# Two phenylalanines and a tail: a helical binder on a sulfur carrier protein

## The site

A phenylalanine sits on a strand at the surface of this target, its aromatic ring open to whatever comes to cover it. A second phenylalanine lies on a loop nearby, and much of the binder's work is to shelter the pair. The target is the molybdopterin synthase sulfur carrier subunit from an unclassified member of the Acidobacteriota. Proteins of this family carry sulfur at their C-terminal end for the synthesis of the molybdenum cofactor.

Target sequence: MLKPVPLAPSSSAGYNSPVPPVSQTIRVTVLFFGRLKELTGHPEHSIEFADATTIEHLFALYAARHPELAKYRSSVVASRNQEFAAWDTPLRSGDEVAFLPPVSGG

The binder is a minibinder of 82 residues that meets the target through two helices.

Starting design: QSVEEKDINIAVETVEEVNREVERAIEEGINFSPDEIEQMFKLLKILEKFFRRLQKEDPELAKKYLKMIKKLRRLLERMLRQ

Structure prediction before any mutation:
Amino acid sequence: MLKPVPLAPSSSAGYNSPVPPVSQTIRVTVLFFGRLKELTGHPEHSIEFADATTIEHLFALYAARHPELAKYRSSVVASRNQEFAAWDTPLRSGDEVAFLPPVSGG
Amino acid sequence: QSVEEKDINIAVETVEEVNREVERAIEEGINFSPDEIEQMFKLLKILEKFFRRLQKEDPELAKKYLKMIKKLRRLLERMLRQ
């Protein structure tokens, strides 16, 4: 289940602790270009997931918050670490995912 | 592990759209904001890496768009200095 987690350390390990607990959390940087940036309000955003996720699930999270984003799903290209990637690509902590909008004549 | 044609088409069209937007801004004497230019640099970096990987499958197409990307970077750099 994809849940957005604000970028913040877990309190369970003690924020003052020198070593936070090993987490199953995946932290991903997301880049939105063109009108996708305008629709989400984030040219760049950092987000955490409690479980394994894919590019598709990542996009769906933003589409749930920004319904107009959903209509671009079929015409958007995703990249992972600056390399175009399939929507079912699994994400690892530290990954950078970018969504390129469709090109329009105007 | 070949590059898919749909990805090539989107990458090509994305570079072409950036080019059209930059050329229109120059013709109209309009500057992009620094934030817009930084976003264009990030986008062009992603597209550049795509076309560099395309070189082994379609070197002529990759060379064409890598050259256009280089031109666009130079134009955007000039806009920052204005």

The structures here, and every effect on binding, are computed; they are presumably sensible guesses from a model that predicts structure, and nothing has been measured.

The strand phenylalanine is Phe33 and the loop phenylalanine is Phe84. Around them lie Val77 and Leu100, both hydrophobic, and a polar rim that includes Glu44, Gln82 and Glu83. The chain then runs on through Pro101 to Val103. In the starting model, the binder's second helix covers Phe33 with Gln39, Lys42, Leu43 and Ile46, while Phe50 lies against Phe84. Its first helix sets Ile10 on Val77, Asp7 and Ala11 on Phe84, and Glu13 on Val103. Each round below makes one edit to the incumbent, the best design so far, and the edit is carried forward only if the prediction improves.

## From Glu44 to Val77

The first round takes lysine 42 to serine. On the second helix of the starting design, Lys42 lies against the target's Phe33 and forms a salt bridge with its Glu44. With serine here, the overall complex seems more loosely bound, by a plain margin in the prediction, and the starting design remains the incumbent. The model does not place the new side chain with confidence, so its contacts cannot be read. The likely reason is charge: serine is short and neutral, and cannot replace the salt bridge to Glu44.

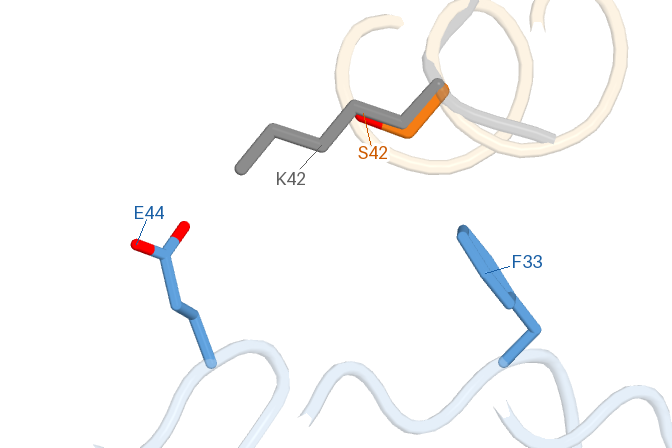
Lysine 42 to serine, laid onto the earlier design's pose near target residues Phe33 and Glu44, with the old side chain in gray, the new one in orange and the target's residues in blue. The close-ups each come from a single predicted structure, whose polar contacts are dashed; the description keeps to bonds found in a majority of the models.

The next round turns to the first helix and changes isoleucine 10 to valine. Ile10 rests on the target's Val77. The edit is predicted to render the binder plainly stickier toward the target, and the valine design becomes the incumbent. Val10 stays on Val77 and also reaches Leu100. Elsewhere, Ile46 now touches Phe84, while Arg53 gives up a salt bridge with Glu83. The smaller side chain perhaps fits better between two hydrophobic neighbours, though the other shifts may contribute.

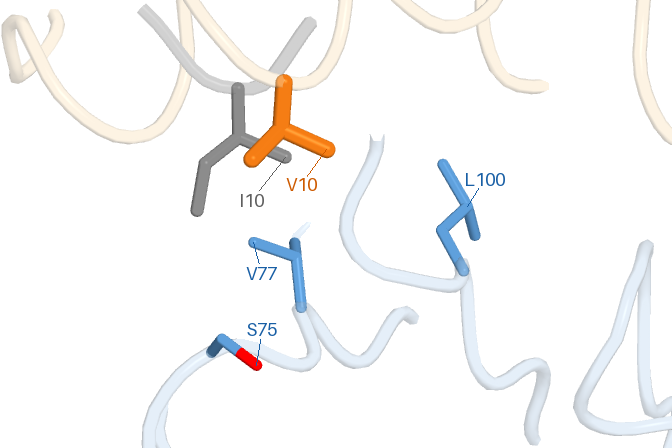
Isoleucine 10 to valine, with target residues Ser75, Val77 and Leu100.

Glutamine 55 to alanine is the edit in the following round. Gln55 is on the second helix and has no steady contact with the target. What the edit produces, where the target is concerned, is binding predicted to be essentially unaltered, so the incumbent stands. Alanine makes no steady contact either, which probably explains why so little changes.

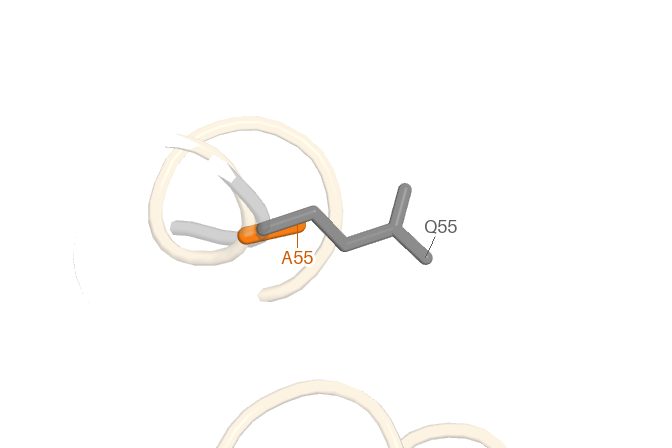
Glutamine 55 to alanine, where no target residue is close enough to be drawn.

## Between Phe33 and Phe84

Now isoleucine 46 becomes methionine. In the incumbent, Ile46 lies in the middle of the second helix's contact face and touches Phe33, Gln82 and Phe84 of the target. With methionine, the overall complex is predicted to be much more loosely bound, and the incumbent is kept. The model gives no trustworthy placement for Met46. Both side chains are hydrophobic, so greasiness alone cannot account for the loss; methionine's longer, more flexible chain may suit this spot less well than compact isoleucine.

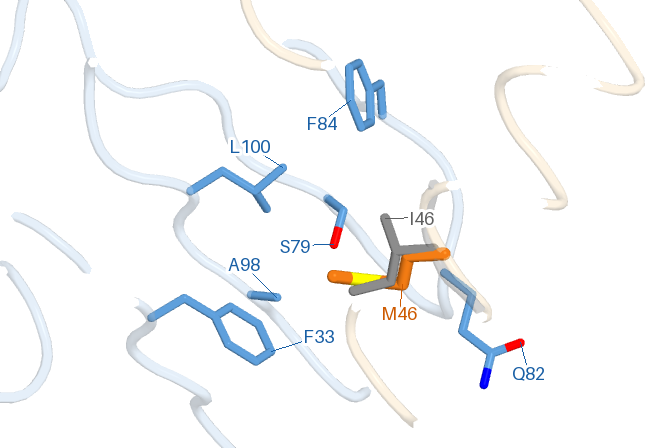
Isoleucine 46 to methionine, laid onto the earlier design's pose, with target residues Phe33, Ser79, Gln82, Phe84, Ala98 and Leu100.

Leucine 43 to alanine comes next. Leu43 reaches both Phe33 and Leu100 on the target. This edit is expected to render the binder far less sticky toward the target, and it is not carried forward. Ala43 still touches Phe33 but no longer reaches Leu100. Arg53 recovers its salt bridge with Glu83, evidently without making up the difference. Alanine is probably too small to fill the space that leucine occupies.

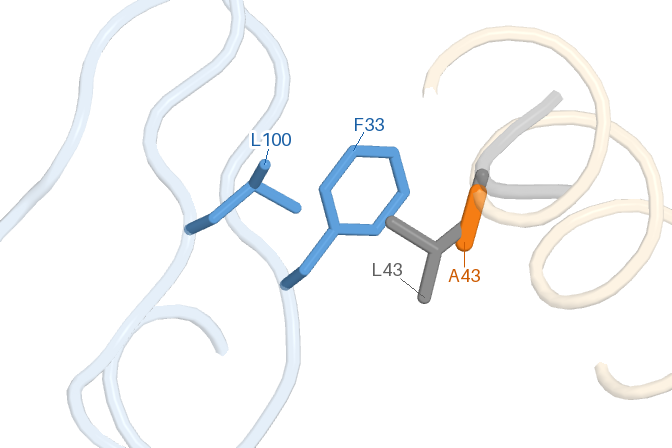
Leucine 43 to alanine, with target residues Phe33 and Leu100.

One aromatic residue replaces another in the round that takes phenylalanine 50 to tryptophan. Phe50, further along the second helix, lies against the target's Phe84. What the edit produces, where the target is concerned, is much weaker predicted binding, and the incumbent keeps phenylalanine. Trp50 still covers Phe84, and the salt bridge between Arg53 and Glu83 returns. However, Ile46 loses Phe84, and the side chain of Lys6 loses a hydrogen bond to the backbone of Ser74. Tryptophan's greater bulk may disturb its surroundings even though its own contact survives.

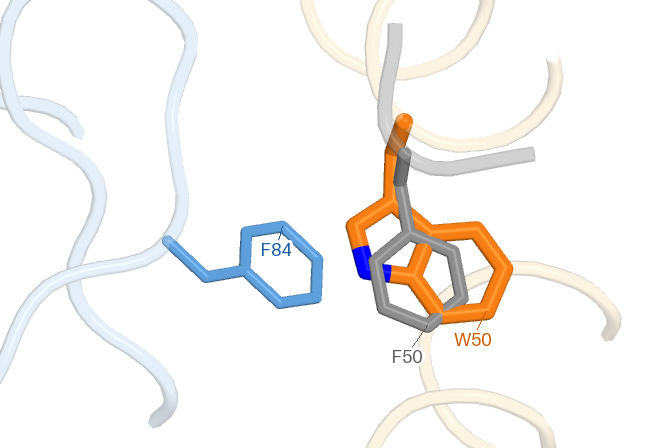
Phenylalanine 50 to tryptophan, with target residue Phe84.

A further round returns to position 43, this time changing leucine 43 to valine. The incumbent's Leu43 still bridges Phe33 and Leu100. With valine, the overall complex again seems far more loosely bound in the model, and leucine stays. Val43 keeps Phe33 and loses Leu100, just as alanine does. Valine is hydrophobic but shorter than leucine, so reach appears to matter here as well as hydrophobic character.

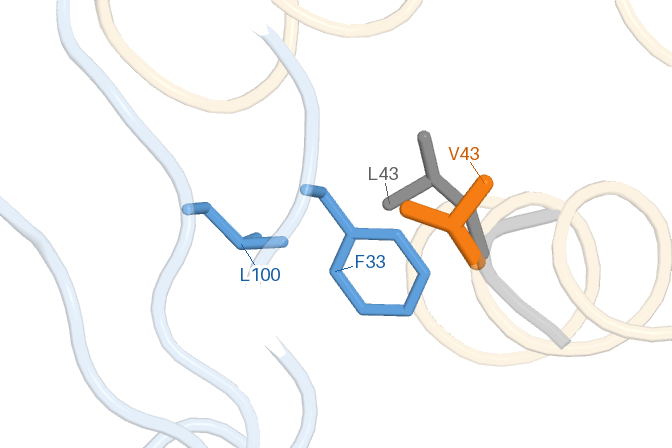
Leucine 43 to valine, with target residues Phe33 and Leu100.

## Val103 and the Pro43 edge

On the first helix, glutamate 13 is changed to methionine. Glu13 lies against Val103, near the target's C-terminal end. The edit is predicted to render the binder no more or less sticky toward the target, and the incumbent does not change. Met13 rests on Val103 as glutamate does. The shared contact may explain the even result, and it suggests that this position does not depend on a negative charge.

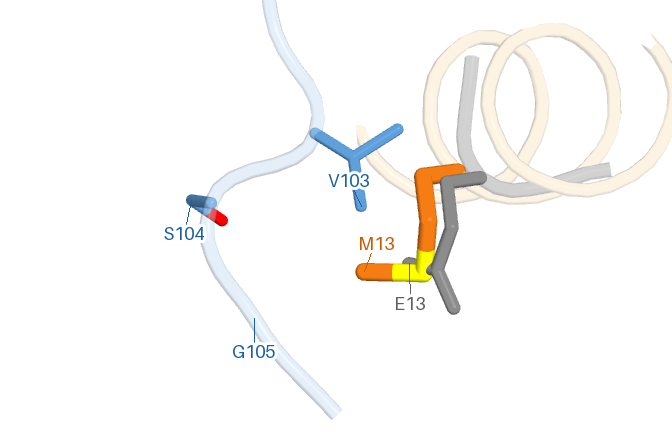
Glutamate 13 to methionine, with target residues Val103, Ser104 and Gly105.

Across the interface, the next edit is glutamine 39 to asparagine. Gln39 lies against Phe33 and Pro43, and its side chain hydrogen-bonds to the backbone of Phe32 and of Pro43. What this edit produces, where the target is concerned, is unaltered binding as far as the prediction can tell, and glutamine is retained. Asn39 keeps only the contact with Phe33. The contacts do not explain why losing the rest costs so little, although asparagine does preserve the polar character of the position.

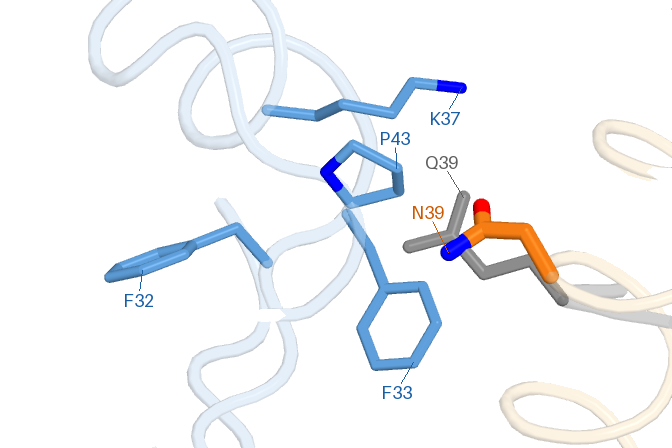
Glutamine 39 to asparagine, with target residues Phe32, Phe33, Lys37 and Pro43.

## Around Leu100

Leucine 47 to phenylalanine is tried next. Leu47 has only a marginal contact with the target's Leu100. With phenylalanine, the overall complex is predicted to be much more loosely bound, and the edit is dropped. This happens even though Phe47 gains contacts, lying firmly against both Phe84 and Leu100. Lys42 forms a salt bridge with Glu96 and Ile46 touches Ser79, while Val10 loses Leu100. The larger ring may crowd its neighbours, making its own contacts at the expense of the arrangement around them.

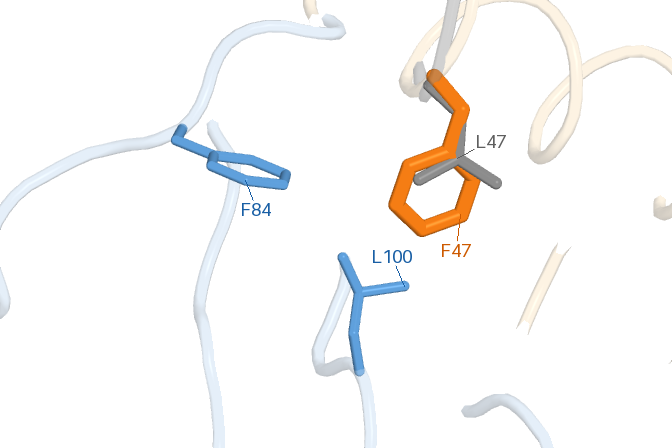
Leucine 47 to phenylalanine, with target residues Phe84 and Leu100.

Position 46 comes up again with isoleucine 46 to threonine. The incumbent's Ile46 touches Phe33, Gln82 and Phe84. The edit is modelled as rendering the binder far less sticky toward the target, and isoleucine remains. Thr46 keeps Gln82 but loses both phenylalanines. Threonine is smaller and partly polar, and is probably a poor partner for two aromatic rings.

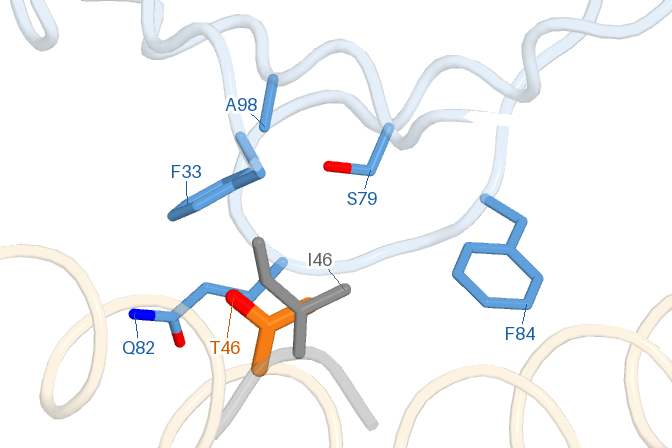
Isoleucine 46 to threonine, with target residues Phe33, Ser79, Gln82, Phe84 and Ala98.

In another round at position 39, glutamine 39 becomes valine. As before, Gln39 lies on Phe33 and Pro43 and hydrogen-bonds through its side chain to the backbone of Phe32 and Pro43. What valine produces, where the target is concerned, is much weaker binding by prediction, so glutamine holds its place. The model cannot place Val39 reliably. Asparagine also gives up the hydrogen bonds, yet without a predicted cost, so their loss alone is not a sufficient reason; valine's lack of any polar group is the likelier difference.

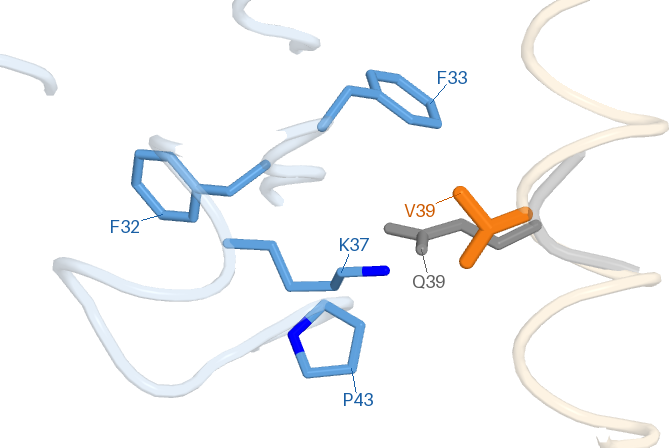
Glutamine 39 to valine, laid onto the earlier design's pose, with target residues Phe32, Phe33, Lys37 and Pro43.

Leucine 47 is then changed to asparagine. The incumbent's Leu47 still has no more than a marginal contact with Leu100. With asparagine, the overall complex seems far more loosely bound in the computed picture, and leucine is kept. Asn47 grazes both Phe84 and Leu100. Lys42 picks up Phe33 and Arg53 its salt bridge with Glu83, but the side chain of Gln39 loses its hydrogen bond to the backbone of Pro43. A polar group facing hydrophobic neighbours is a plausible cause.

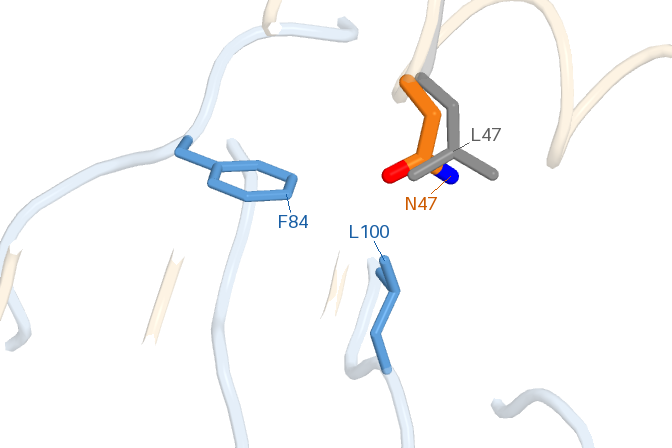
Leucine 47 to asparagine, with target residues Phe84 and Leu100.

## The strand edge and Phe84

Glutamine 39 to histidine is the next edit. Gln39 still has its contacts with Phe33 and Pro43 and its side-chain hydrogen bonds to the backbone of Phe32 and Pro43. The edit is predicted to render the binder plainly stickier toward the target, and histidine is carried forward in a new incumbent. His39 lies against Leu31, Phe33 and Pro43, and its side chain keeps the hydrogen bond to the backbone of Phe32 but not the one to Pro43. Lys45 loses its contact with Gln82. Histidine is both aromatic and polar, which probably suits a place that offers hydrophobic side chains beside an exposed backbone.

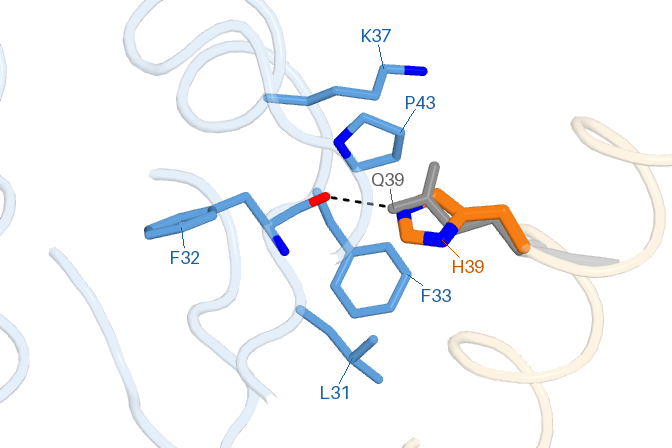
Glutamine 39 to histidine, with target residues Leu31, Phe32, Phe33, Lys37 and Pro43.

With histidine in place, isoleucine 46 is changed to leucine. Ile46 touches Phe33, Gln82 and Phe84, as it does before the histidine edit. What leucine produces, where the target is concerned, is plainly weaker predicted binding, and the incumbent keeps isoleucine. Leu46 holds Gln82 and Phe84 and gains Leu100, but it loses Phe33; Lys45 recovers Gln82. The two side chains are equal in size and similar in hydrophobicity, so the difference probably lies in their shape.

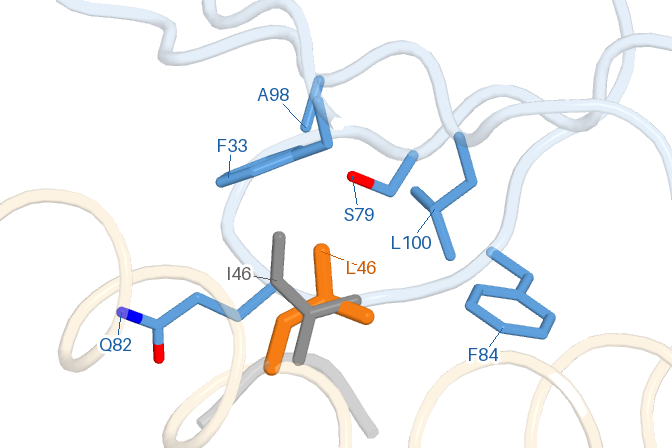
Isoleucine 46 to leucine, with target residues Phe33, Ser79, Gln82, Phe84, Ala98 and Leu100.

On the first helix, alanine 11 becomes glycine. Ala11 makes a small contact with the target's Phe84. With glycine, the overall complex seems just as tightly bound in the prediction, and the incumbent is unchanged. Gly11 has no steady contact with the target. The methyl group that is lost is small, and its contribution to covering Phe84 is probably small too.

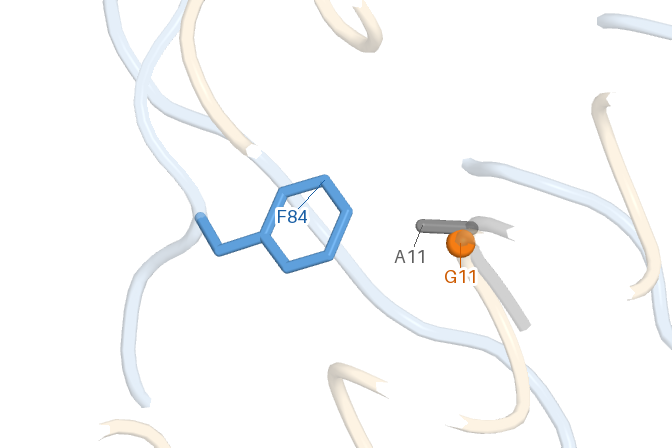
Alanine 11 to glycine, with target residue Phe84.

## Pro101, Val103 and the start of the first helix

The edit now is threonine 14 to histidine. Thr14, on the first helix, makes only marginal contact with Pro101 of the target. Histidine is predicted to render the binder plainly stickier toward the target, and this design becomes the incumbent. His14 lies against Leu100 and Val103, and its side chain hydrogen-bonds to the backbone of Pro101. Nearby, the side chain of Glu13 gains a hydrogen bond to the backbone of Val103, and Glu17 touches Val103 as well. Lys45 regains Gln82, while His39 loses Leu31. The larger, polar ring probably helps by offering both surface and a hydrogen bond where threonine offers little.

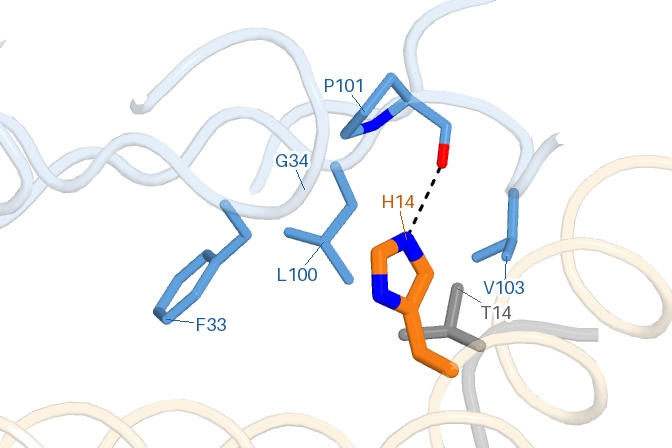
Threonine 14 to histidine, with target residues Phe33, Gly34, Leu100, Pro101 and Val103.

Aspartate 7 to tyrosine follows. Asp7, near the start of the first helix, lies against Phe84. What tyrosine produces, where the target is concerned, is binding predicted to be about the same, so aspartate stays. Tyr7 covers Val77 as well as Phe84, but the side chain of Lys6 loses its hydrogen bond to the backbone of Val76. The gain and the loss may roughly cancel.

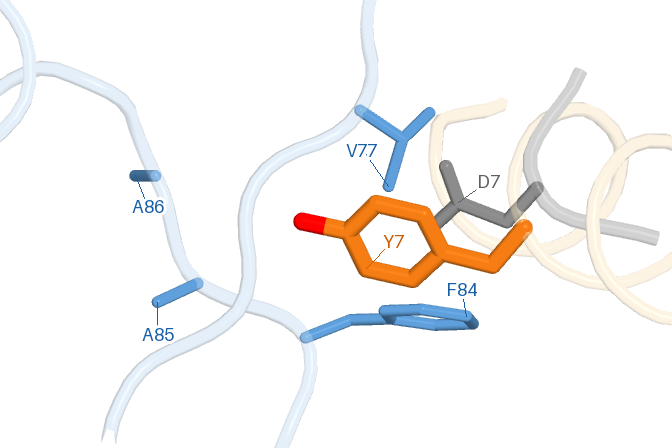
Aspartate 7 to tyrosine, with target residues Val77, Phe84, Ala85 and Ala86.

## The assembled interface

The best design overall is the incumbent that carries valine 10, histidine 39 and histidine 14. It is predicted to bind far more tightly than the starting design.

Final design: QSVEEKDINVAVEHVEEVNREVERAIEEGINFSPDEIEHMFKLLKILEKFFRRLQKEDPELAKKYLKMIKKLRRLLERMLRQ

In its model, which is confident at the interface, the second helix places His39 and Leu43 on Phe33, Ile46 and Phe50 on Phe84, and Lys42 in a salt bridge with Glu44. Arg53 again pairs with Glu83. The first helix sets Val10 on Val77 and Leu100, and His14, Glu13 and Glu17 around Val103. The side chain of Lys6 hydrogen-bonds to the backbone of Ser74 and Val76.

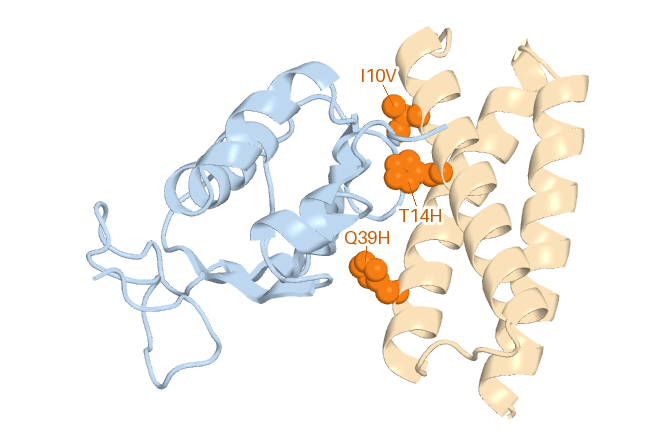
The whole final complex, with the target in pale blue, the binder in pale orange and the side chains that differ from the start as orange spheres.

## What this target wants from a binder

The predictions favor a hydrophobic core on the second helix whose side chains are closely matched to the site. Position 43 wants leucine, since the shorter alanine and valine both lose Leu100 and fare much worse. Position 46 wants isoleucine: leucine is a plain step down, and methionine and threonine are large ones. Position 50 favors phenylalanine over tryptophan against Phe84. Position 47 favors leucine despite its slight contact, because both a larger aromatic and a polar replacement are predicted to cost a great deal.

Around that core, the predictions favor side chains that can serve polar and hydrophobic surface together. At position 39, near Phe33 and the backbone of Phe32, histidine is preferred to glutamine, asparagine matches glutamine, and valine is much worse. At position 14, histidine is preferred to threonine beside Leu100, Pro101 and Val103. Position 42 favors lysine over serine, probably for its charge opposite Glu44. At position 10, a compact valine is preferred to isoleucine near Val77 and Leu100, although contacts that shift elsewhere leave the cause uncertain.

Other positions seem more forgiving. The single replacements tried at 7, 11, 13 and 55 leave predicted binding about where it was, so these are places where other needs might be met at little expected cost. What the predictions advise against is trimming or reshaping the hydrophobic core, placing a purely hydrophobic valine at position 39, and assuming that more contact means better binding: phenylalanine at position 47 touches more of the target and is still expected to bind it much less well.